Nanobody substitutions against a DUF2188 domain-containing protein from Kitasatospora

The target is a DUF2188 domain-containing protein from Kitasatospora, and the binder is a nanobody (VHH) of 124 residues. Both the structures and the binding effects described here were computed from models; none of them was measured. Residues are numbered sequentially along each chain shown, so the nanobody numbers do not follow a standard antibody scheme.

Target sequence: MSDSEHAEHATGYYYVDTLRTLQDNTPIWGVRRPDGSWRMEMGTAEMHVRRDHAERSAGQLNQINNLTPPQV

Starting nanobody: QVQLVESGGGLVQAGGSLKVSCAASGRTSSIQLTAWFRQAPGKEREFVSGILWSGSIDYADSVKGRFTISRDNTKNTVSLQMDSLKPEDTAVYYCAALVSVRDPSGYEETEEYWGQGTQVTVSS

Backbone model:
Amino acid sequence: MSDSEHAEHATGYYYVDTLRTLQDNTPIWGVRRPDGSWRMEMGTAEMHVRRDHAERSAGQLNQINNLTPPQV
Amino acid sequence: QVQLVESGGGLVQAGGSLKVSCAASGRTSSIQLTAWFRQAPGKEREFVSGILWSGSIDYADSVKGRFTISRDNTKNTVSLQMDSLKPEDTAVYYCAALVSVRDPSGYEETEEYWGQGTQVTVSS
């Protein structure tokens, strides 16, 4: 994915977005970095089948990096 | 490429136990996620449980506490132990895997593979 495609997703904080959708429409959740790129672990995109697990990861990353996303 | 073969399905009485297994072959070192789904007649396929390459495990709320997923990396097998089975658990159980295919470009893509399914039937 090009840098310009990641920039369209840049927010300045970590957040959950759909990494991909399986054939049965099950979403697989990833975590976007502040620059909009996908967070990677050991060369592989971080992924979660449950959204709440992805949200926990994004929240912890924001805490560690002193970032304050908009609350809902 | 990855091939997935489910086994271990069968007929069991309510309250009983059954273990289904998913054997993977091919480029198994590139598997990022192995997951179980199930589909009952007239219903949409639903997520049951999954295990990530990191070892992190998820369960659907409807099976949590009754089902246990495990992985044996020496056999390239992911198994689902199903205890306290209910008639509502009757379904074809499918194993699915997400496999990494591009690593060095900084670009992550995954391919999705599915087994043919194994029937689990829970009689009342």

In its modelled pose, the starting nanobody sat on two stretches of the target: R20 to I28, made of strand and loop, and the loop from E41 to R50, with helix residue H53 close by. The first stretch was met mainly by CDR3. There, binder L98 rested on target R20, L22 and I28, T110 hydrogen-bonded to R20, and E112 formed a salt bridge with R20 while also reaching Q23. The second stretch was met mainly by CDR1 and CDR2. Binder Q32 and L52 touched M47, W53 covered M42, and D58 lay against R50 with a hydrogen bond to H53. Framework residues helped too: D61 paired with R50, F37 and F47 added nonpolar contact, and K64 placed a like charge near R50. This design was the first baseline.

Trial 1 combined three substitutions, L52F, W53N and E111D. In the baseline, L52 touched target M47, W53 lay on M42, and E111 in CDR3 only grazed R20. The trio came out level with the baseline in the prediction, so the baseline stayed. None of the three new side chains was placed with confidence, and the contacts therefore give no explanation for the tie.

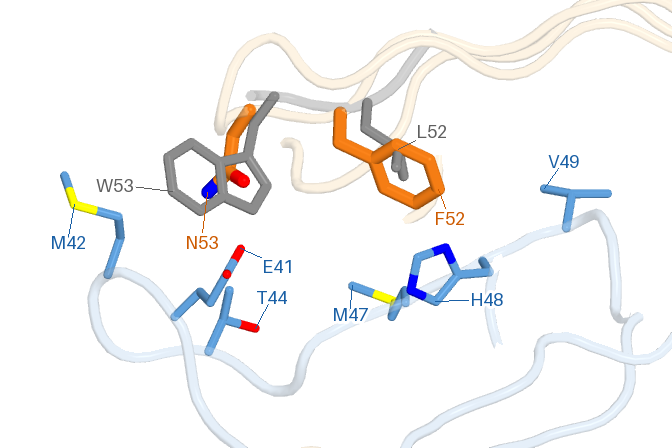
L52F and W53N near target residues E41, M42, T44, M47, H48 and V49, with the old side chains in gray, the new ones in orange and the target in blue. Throughout, dashed lines are the polar contacts of just the one model drawn; only those that persist from model to model count as bonds in the text.

Trial 2 was a single substitution, D103G, in CDR3. D103 had no lasting contact with the target. The model predicted no real change in binding, and the baseline was kept. G103 made no lasting contact either, which fits a position that seems to lie outside the working interface.

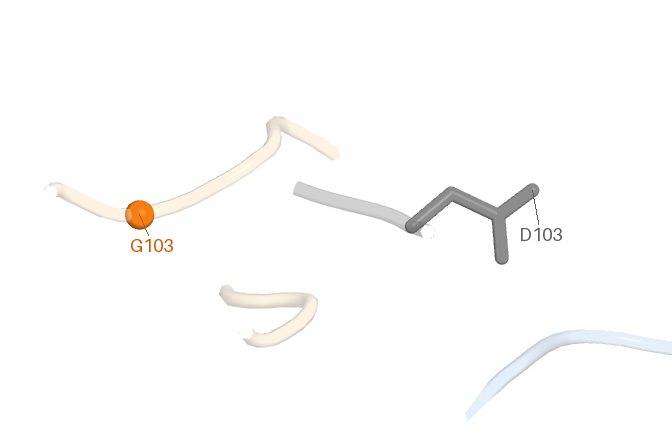
D103G, with the old binder laid onto the new pose and no target residue close enough to be drawn.

Trial 3 tested W53S in CDR2, replacing the large aromatic residue that covered target M42. The variant ranked level with the baseline, which was retained. S53 merely brushed T44, while binder W114 picked up a contact with Q23. That new contact may have offset the lost aromatic surface, though the model does not prove it.

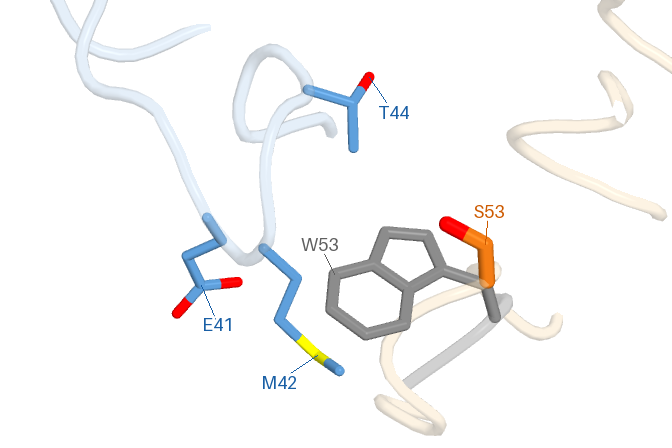
W53S beside target residues E41, M42 and T44.

Trial 4 changed L98 in CDR3 to aspartate, L98D. L98 had been resting on target R20, L22 and I28. The substitution came out behind in the prediction, and the baseline stood. D98 had no reliable position in the model. A likely reason is that a charged side chain is a poor match for the nonpolar L22 and I28, even with the positive R20 nearby.

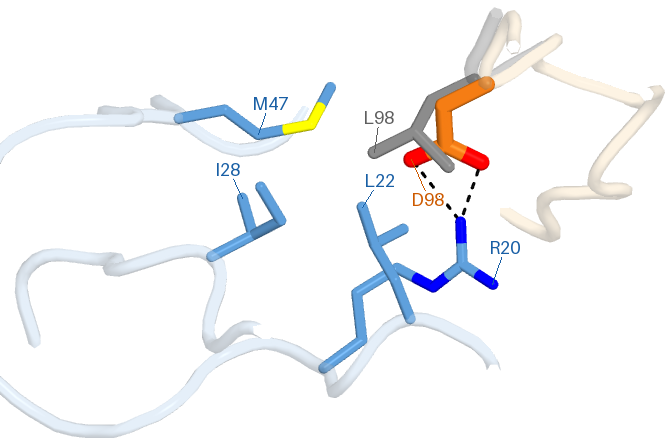
L98D beside target residues R20, L22, I28 and M47.

Trial 5 made the substitution E112Y, also in CDR3. E112 had formed a salt bridge with target R20, lain against L22 and Q23, and hydrogen-bonded through its side chain to the backbone of Q23. By the model, the tyrosine variant was less likely to bind, so it was not carried forward. The pose of Y112 was uncertain. The loss of the negative charge facing R20 probably contributed.

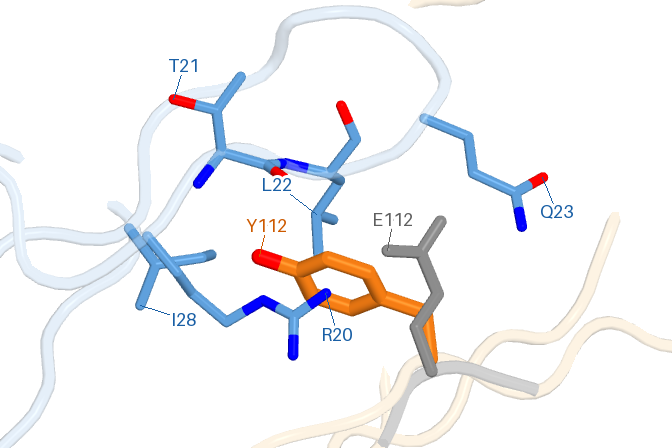
E112Y, with the variant laid onto the earlier design's pose, beside target residues R20, T21, L22, Q23 and I28.

Trial 6 replaced T110 with tyrosine, T110Y. T110 had bonded to target R20 through its backbone and made a further hydrogen bond to the same residue. Predicted binding was essentially unchanged, and the baseline remained in place. Y110 kept the backbone bond to R20 and appeared to gain a good deal: contact with L19, R20 and M47, a hydrogen bond to T44 and another to the backbone of A45. Why these additions brought no predicted benefit is not clear from the contacts.

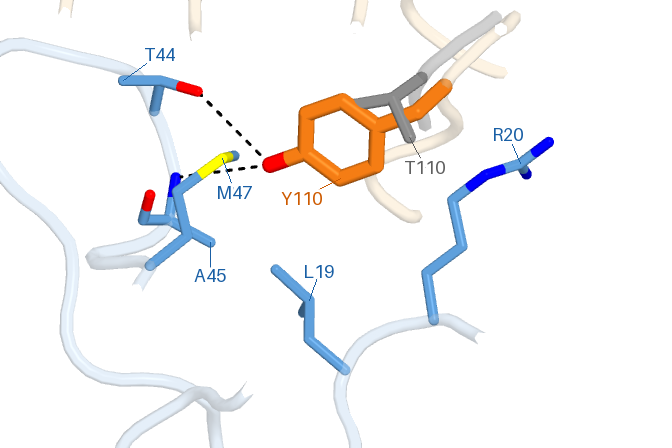
T110Y beside target residues L19, R20, T44, A45 and M47.

Trial 7 tested D58E in CDR2, which lengthens the side chain and keeps its negative charge. D58 had touched target R50 and hydrogen-bonded to H53. The predicted effect was positive and large, and the D58E design became the new baseline. E58 lay against H48, R50 and H53, kept the hydrogen bond to H53, and added side-chain hydrogen bonds to the backbone of V49 and R50. The longer acid probably reaches more of this polar, partly positive patch.

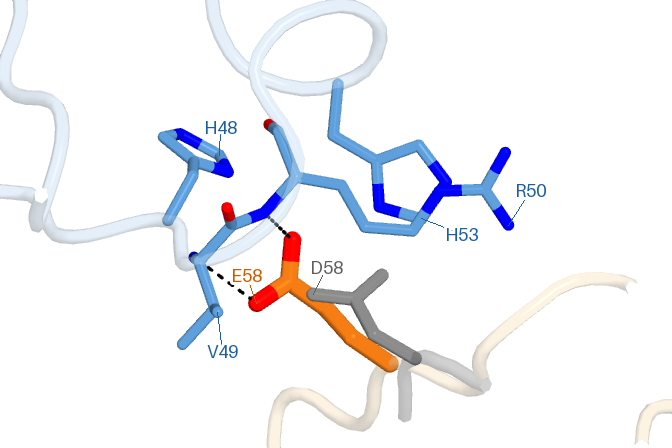
D58E beside target residues H48, V49, R50 and H53.

Trial 8 paired E58D, which restored the shorter acid, with P104V in CDR3. In the new baseline, E58 held the contacts just described, while P104 lightly touched target M40, G43 and T44. The pair ranked far lower than the baseline and was dropped. D58 kept only its hydrogen bond to H53, V104 had no lasting contact, and binder L33 gained one with V49. The shorter reach at 58 is a plausible cause, in line with trial 7, but the share due to P104V cannot be separated.

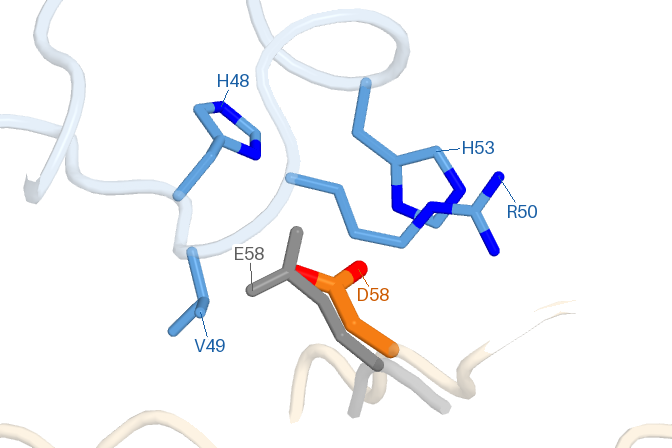
E58D beside target residues H48, V49, R50 and H53.

Trial 9 brought together S54Y in CDR2 with V99T and E112D in CDR3. S54 had just grazed target E41, V99 had no steady contact, and E112 held its salt bridge with R20 and its contacts with L22 and Q23. This combination came out ahead in the prediction, and all three substitutions were carried into the baseline. Y54 now covered E41 and M42. D112 preserved the salt bridge and the other contacts of E112, and its backbone added a hydrogen bond to Q23. Elsewhere, W53 gained a hydrogen bond to T44 and T110 a contact with R20, while L98 lost its contact with L22. The larger aromatic surface at 54 may have helped, but the trial does not show which substitution mattered.

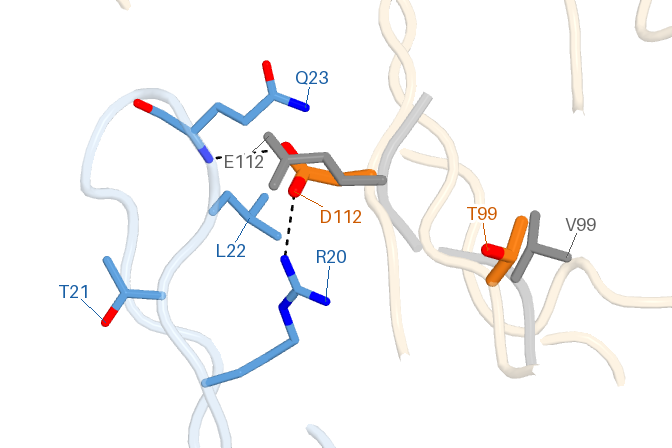
E112D and V99T beside target residues R20, T21, L22 and Q23.

Trial 10 changed three positions that touched the target: Y54V, E58S and D112Y. Y54 covered target E41 and M42; E58 lay against H48, V49, R50 and H53 and hydrogen-bonded there; D112 was paired with R20 and bonded to Q23. Predicted binding was much weaker, and the baseline was left as it was. None of the new side chains settled into a dependable position. The set removed two negative charges facing basic target residues, a probable factor, although the three effects cannot be told apart.

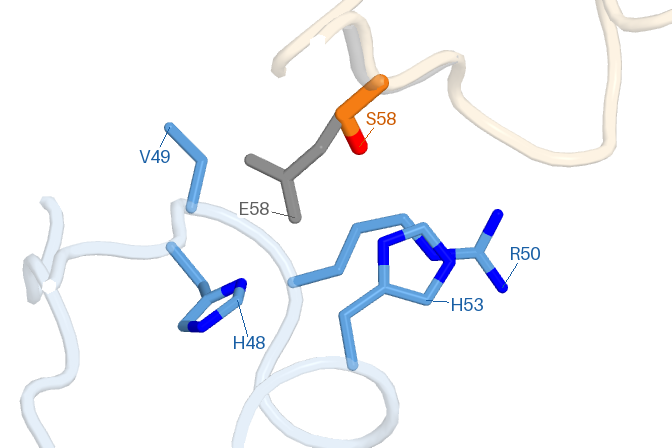
E58S, with the variant laid onto the earlier design's pose, beside target residues H48, V49, R50 and H53.

Trial 11 joined E58L with L98F. E58 had the same network around H48 to H53, and L98 now rested on target R20 and M47. By the model, this pair was far less likely to bind, and neither substitution was kept. Both new residues were poorly resolved. Leucine can offer neither charge nor hydrogen bonds to the polar patch at 58, which may explain much of the drop; the part played by L98F is unknown.

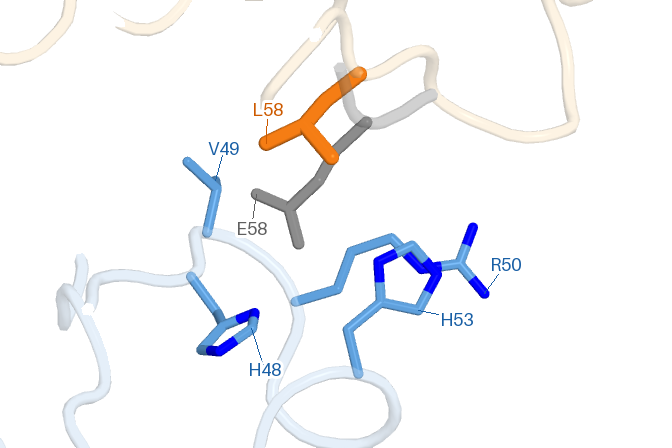
E58L beside target residues H48, V49, R50 and H53.

Trial 12 returned to T110 with a single substitution, T110I. T110 had its backbone bond to target R20, a second hydrogen bond to R20, and packing against the same residue. The isoleucine variant tied with the baseline in the prediction and did not replace it. I110 kept the backbone bond and the packing but not the second hydrogen bond. Since the backbone bond does not depend on side-chain chemistry, its survival may account for the tolerance.

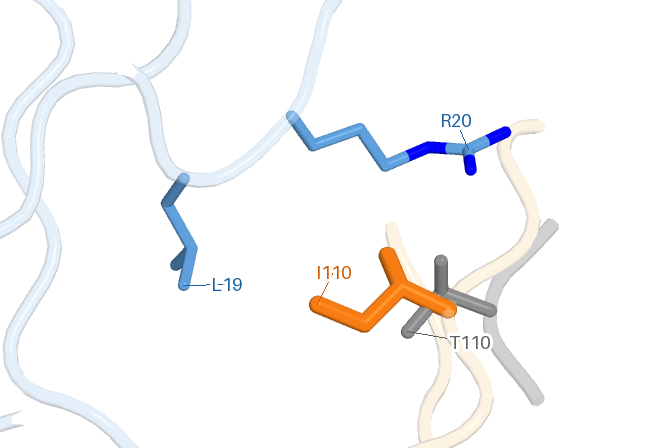
T110I beside target residues L19 and R20.

Trial 13 grouped L33F in CDR1, Y59L in CDR2 and Y107V in CDR3. L33 had rested on target M47, Y59 had used its backbone to bond to R50, and Y107 had no steady contact. The group ranked lower than the baseline, which was kept. F33 shifted to V49, L59 retained the backbone bond, and V107 still touched nothing lasting. These modest differences do not clearly explain the loss, nor do they point to one substitution.

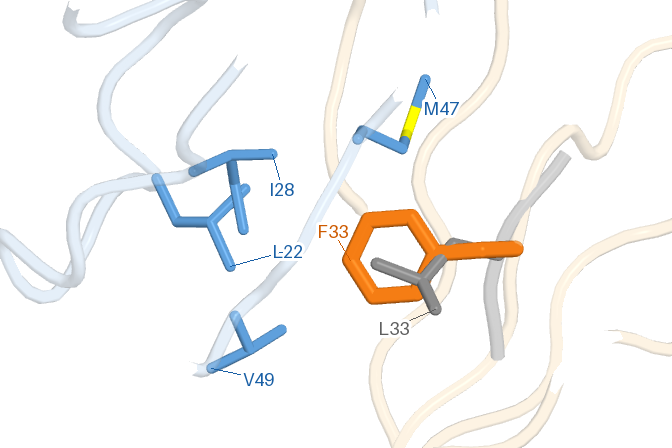
L33F beside target residues L22, I28, M47 and V49.

Trial 14 tested D112V alone. D112 had its salt bridge with target R20, contact with L22 and Q23, and hydrogen bonds to Q23 from both backbone and side chain. The predicted effect was strongly negative, and D112 stayed in the baseline. V112 could not be placed reliably. As with E112Y, the variant gave up the acidic group near R20, which is the likeliest reason.

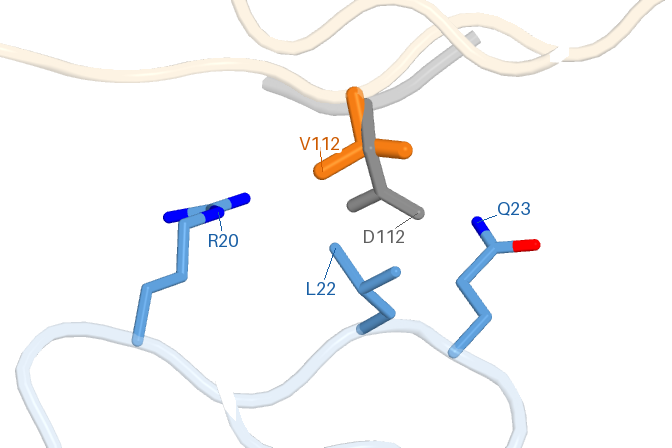
D112V beside target residues R20, L22 and Q23.

Trial 15 combined Y54T with E111Y. Y54 covered target E41 and M42, while E111 did little more than graze R20. The double variant fell far behind in the prediction and was set aside. Neither T54 nor Y111 had a trustworthy pose. The pair gave up aromatic surface at 54 and negative charge at 111, and either loss, or both, could be responsible.

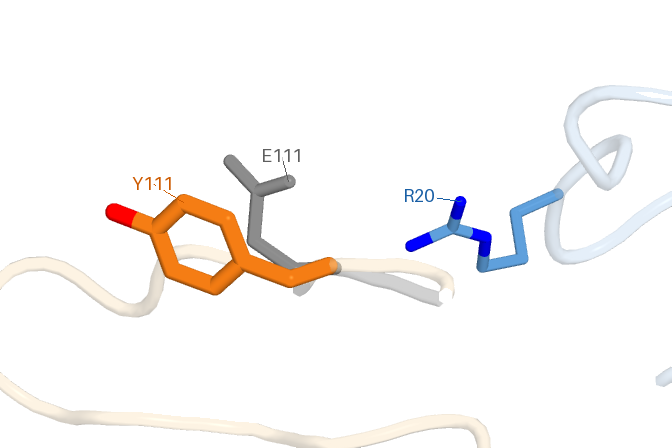
E111Y, with the variant laid onto the earlier design's pose, beside target residue R20.

Trial 16 comprised E58H, T110Y and D112T. E58 was bonded around target V49, R50 and H53, T110 was bonded to R20, and D112 was engaged with R20 and Q23. The model ranked this trio much lower, so the baseline did not move. All three replacements were left without a confident position. T110Y alone had been neutral in the earlier background, so the loss of acids at 58 and 112 is the more likely source, though the trial does not isolate it.

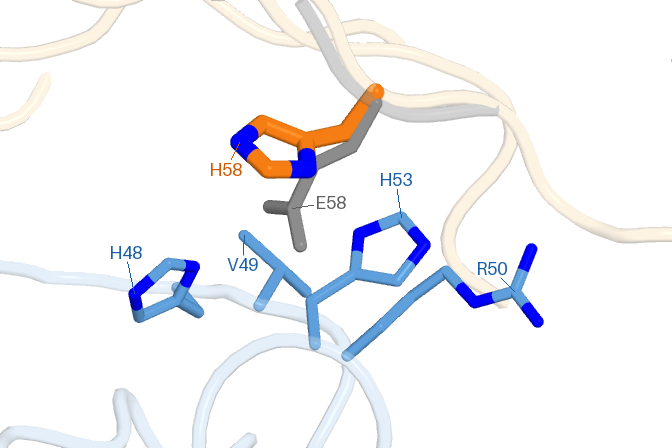
E58H, with the variant laid onto the earlier design's pose, beside target residues H48, V49, R50 and H53.

Trial 17 paired L33G with L98R. L33 rested on target M47, and L98 on R20 and M47. Predicted binding was much weaker than for the baseline, which was retained. Neither new residue had a clear pose. Glycine removes the nonpolar side chain at 33, and arginine brings a positive charge towards the positive R20; both changes are plausible contributors.

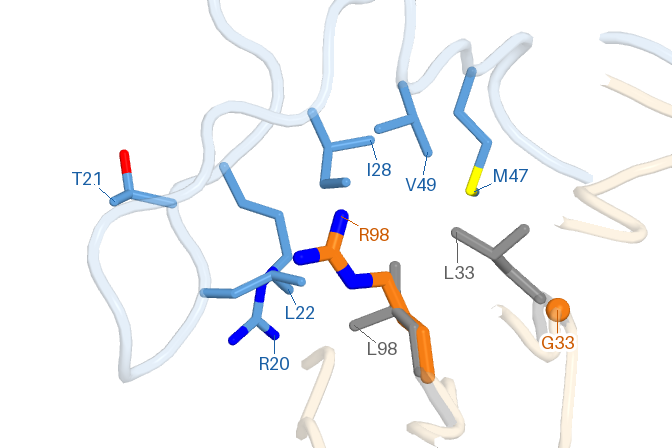
L98R and L33G, with the variant laid onto the earlier design's pose, beside target residues R20, T21, L22, I28, M47 and V49.

Trial 18 combined L52T in CDR2 with Y107K in CDR3. L52 had touched target M47, and Y107 had no steady contact. The pair was more likely to bind, by the model, and both substitutions entered the baseline. T52 only skimmed M47 and K107 still had no lasting contact, but binder Q32 gained M47, and both W53 and Y54 gained T44. T110 lost its hydrogen bond to R20. The smaller residue at 52 may have let its neighbors settle closer, but Y107K could also have contributed.

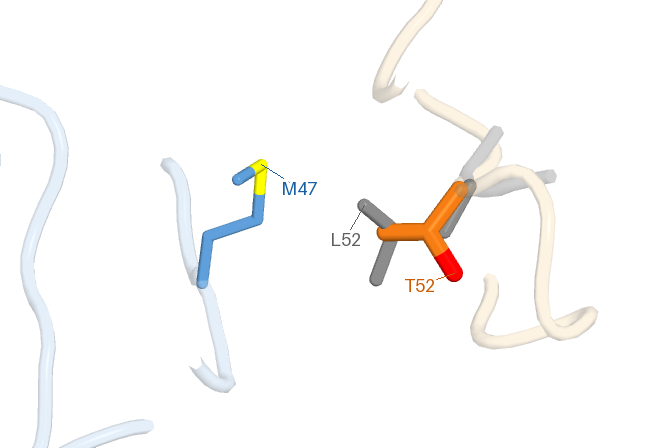
L52T beside target residue M47.

The best design overall was therefore the one from trial 18. It carries L52T, S54Y, D58E, V99T, Y107K and E112D, and its predicted binding is far stronger than that of the starting nanobody.

Final nanobody: QVQLVESGGGLVQAGGSLKVSCAASGRTSSIQLTAWFRQAPGKEREFVSGITWYGSIEYADSVKGRFTISRDNTKNTVSLQMDSLKPEDTAVYYCAALTSVRDPSGKEETEDYWGQGTQVTVSS

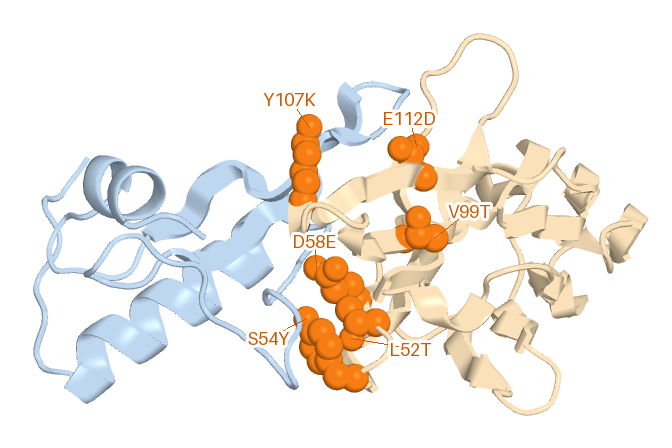
The whole final complex, with the target in pale blue, the binder in pale orange and the side chains that differ from the start shown as orange spheres.

Taken together, the predictions favor a binder that brings acids to the target's basic residues and nonpolar or aromatic surface to the areas between them. The clearest position is binder 58, where glutamate suits H48, R50, H53 and the backbone of V49 and R50. Glutamate alone was a large gain over aspartate, and serine, leucine and histidine appeared only in combinations that lost heavily. Position 112 also calls for an acid, beside R20 and Q23. Tyrosine and valine each lost there as single substitutions. Both glutamate and aspartate served, and the advantage of aspartate is unproven because it arrived with two other substitutions.

At position 98, leucine is the safest choice against R20, L22 and I28. Aspartate lost on its own, while phenylalanine and arginine lost in company. Leucine at 33 is likewise favored, with less certainty, since its replacements were never tested alone. An aromatic residue at 54 looks useful over E41, M42 and T44, and threonine at 52 may help its neighbors, but both came in with other substitutions. W53 makes good contacts in the final model, yet serine matched it in the starting background. Position 110 tolerated threonine, tyrosine and isoleucine, perhaps because its backbone could still bond to R20, and D103 could be changed freely. The things to avoid are neutral side chains at 58 and 112 and charged ones at 98.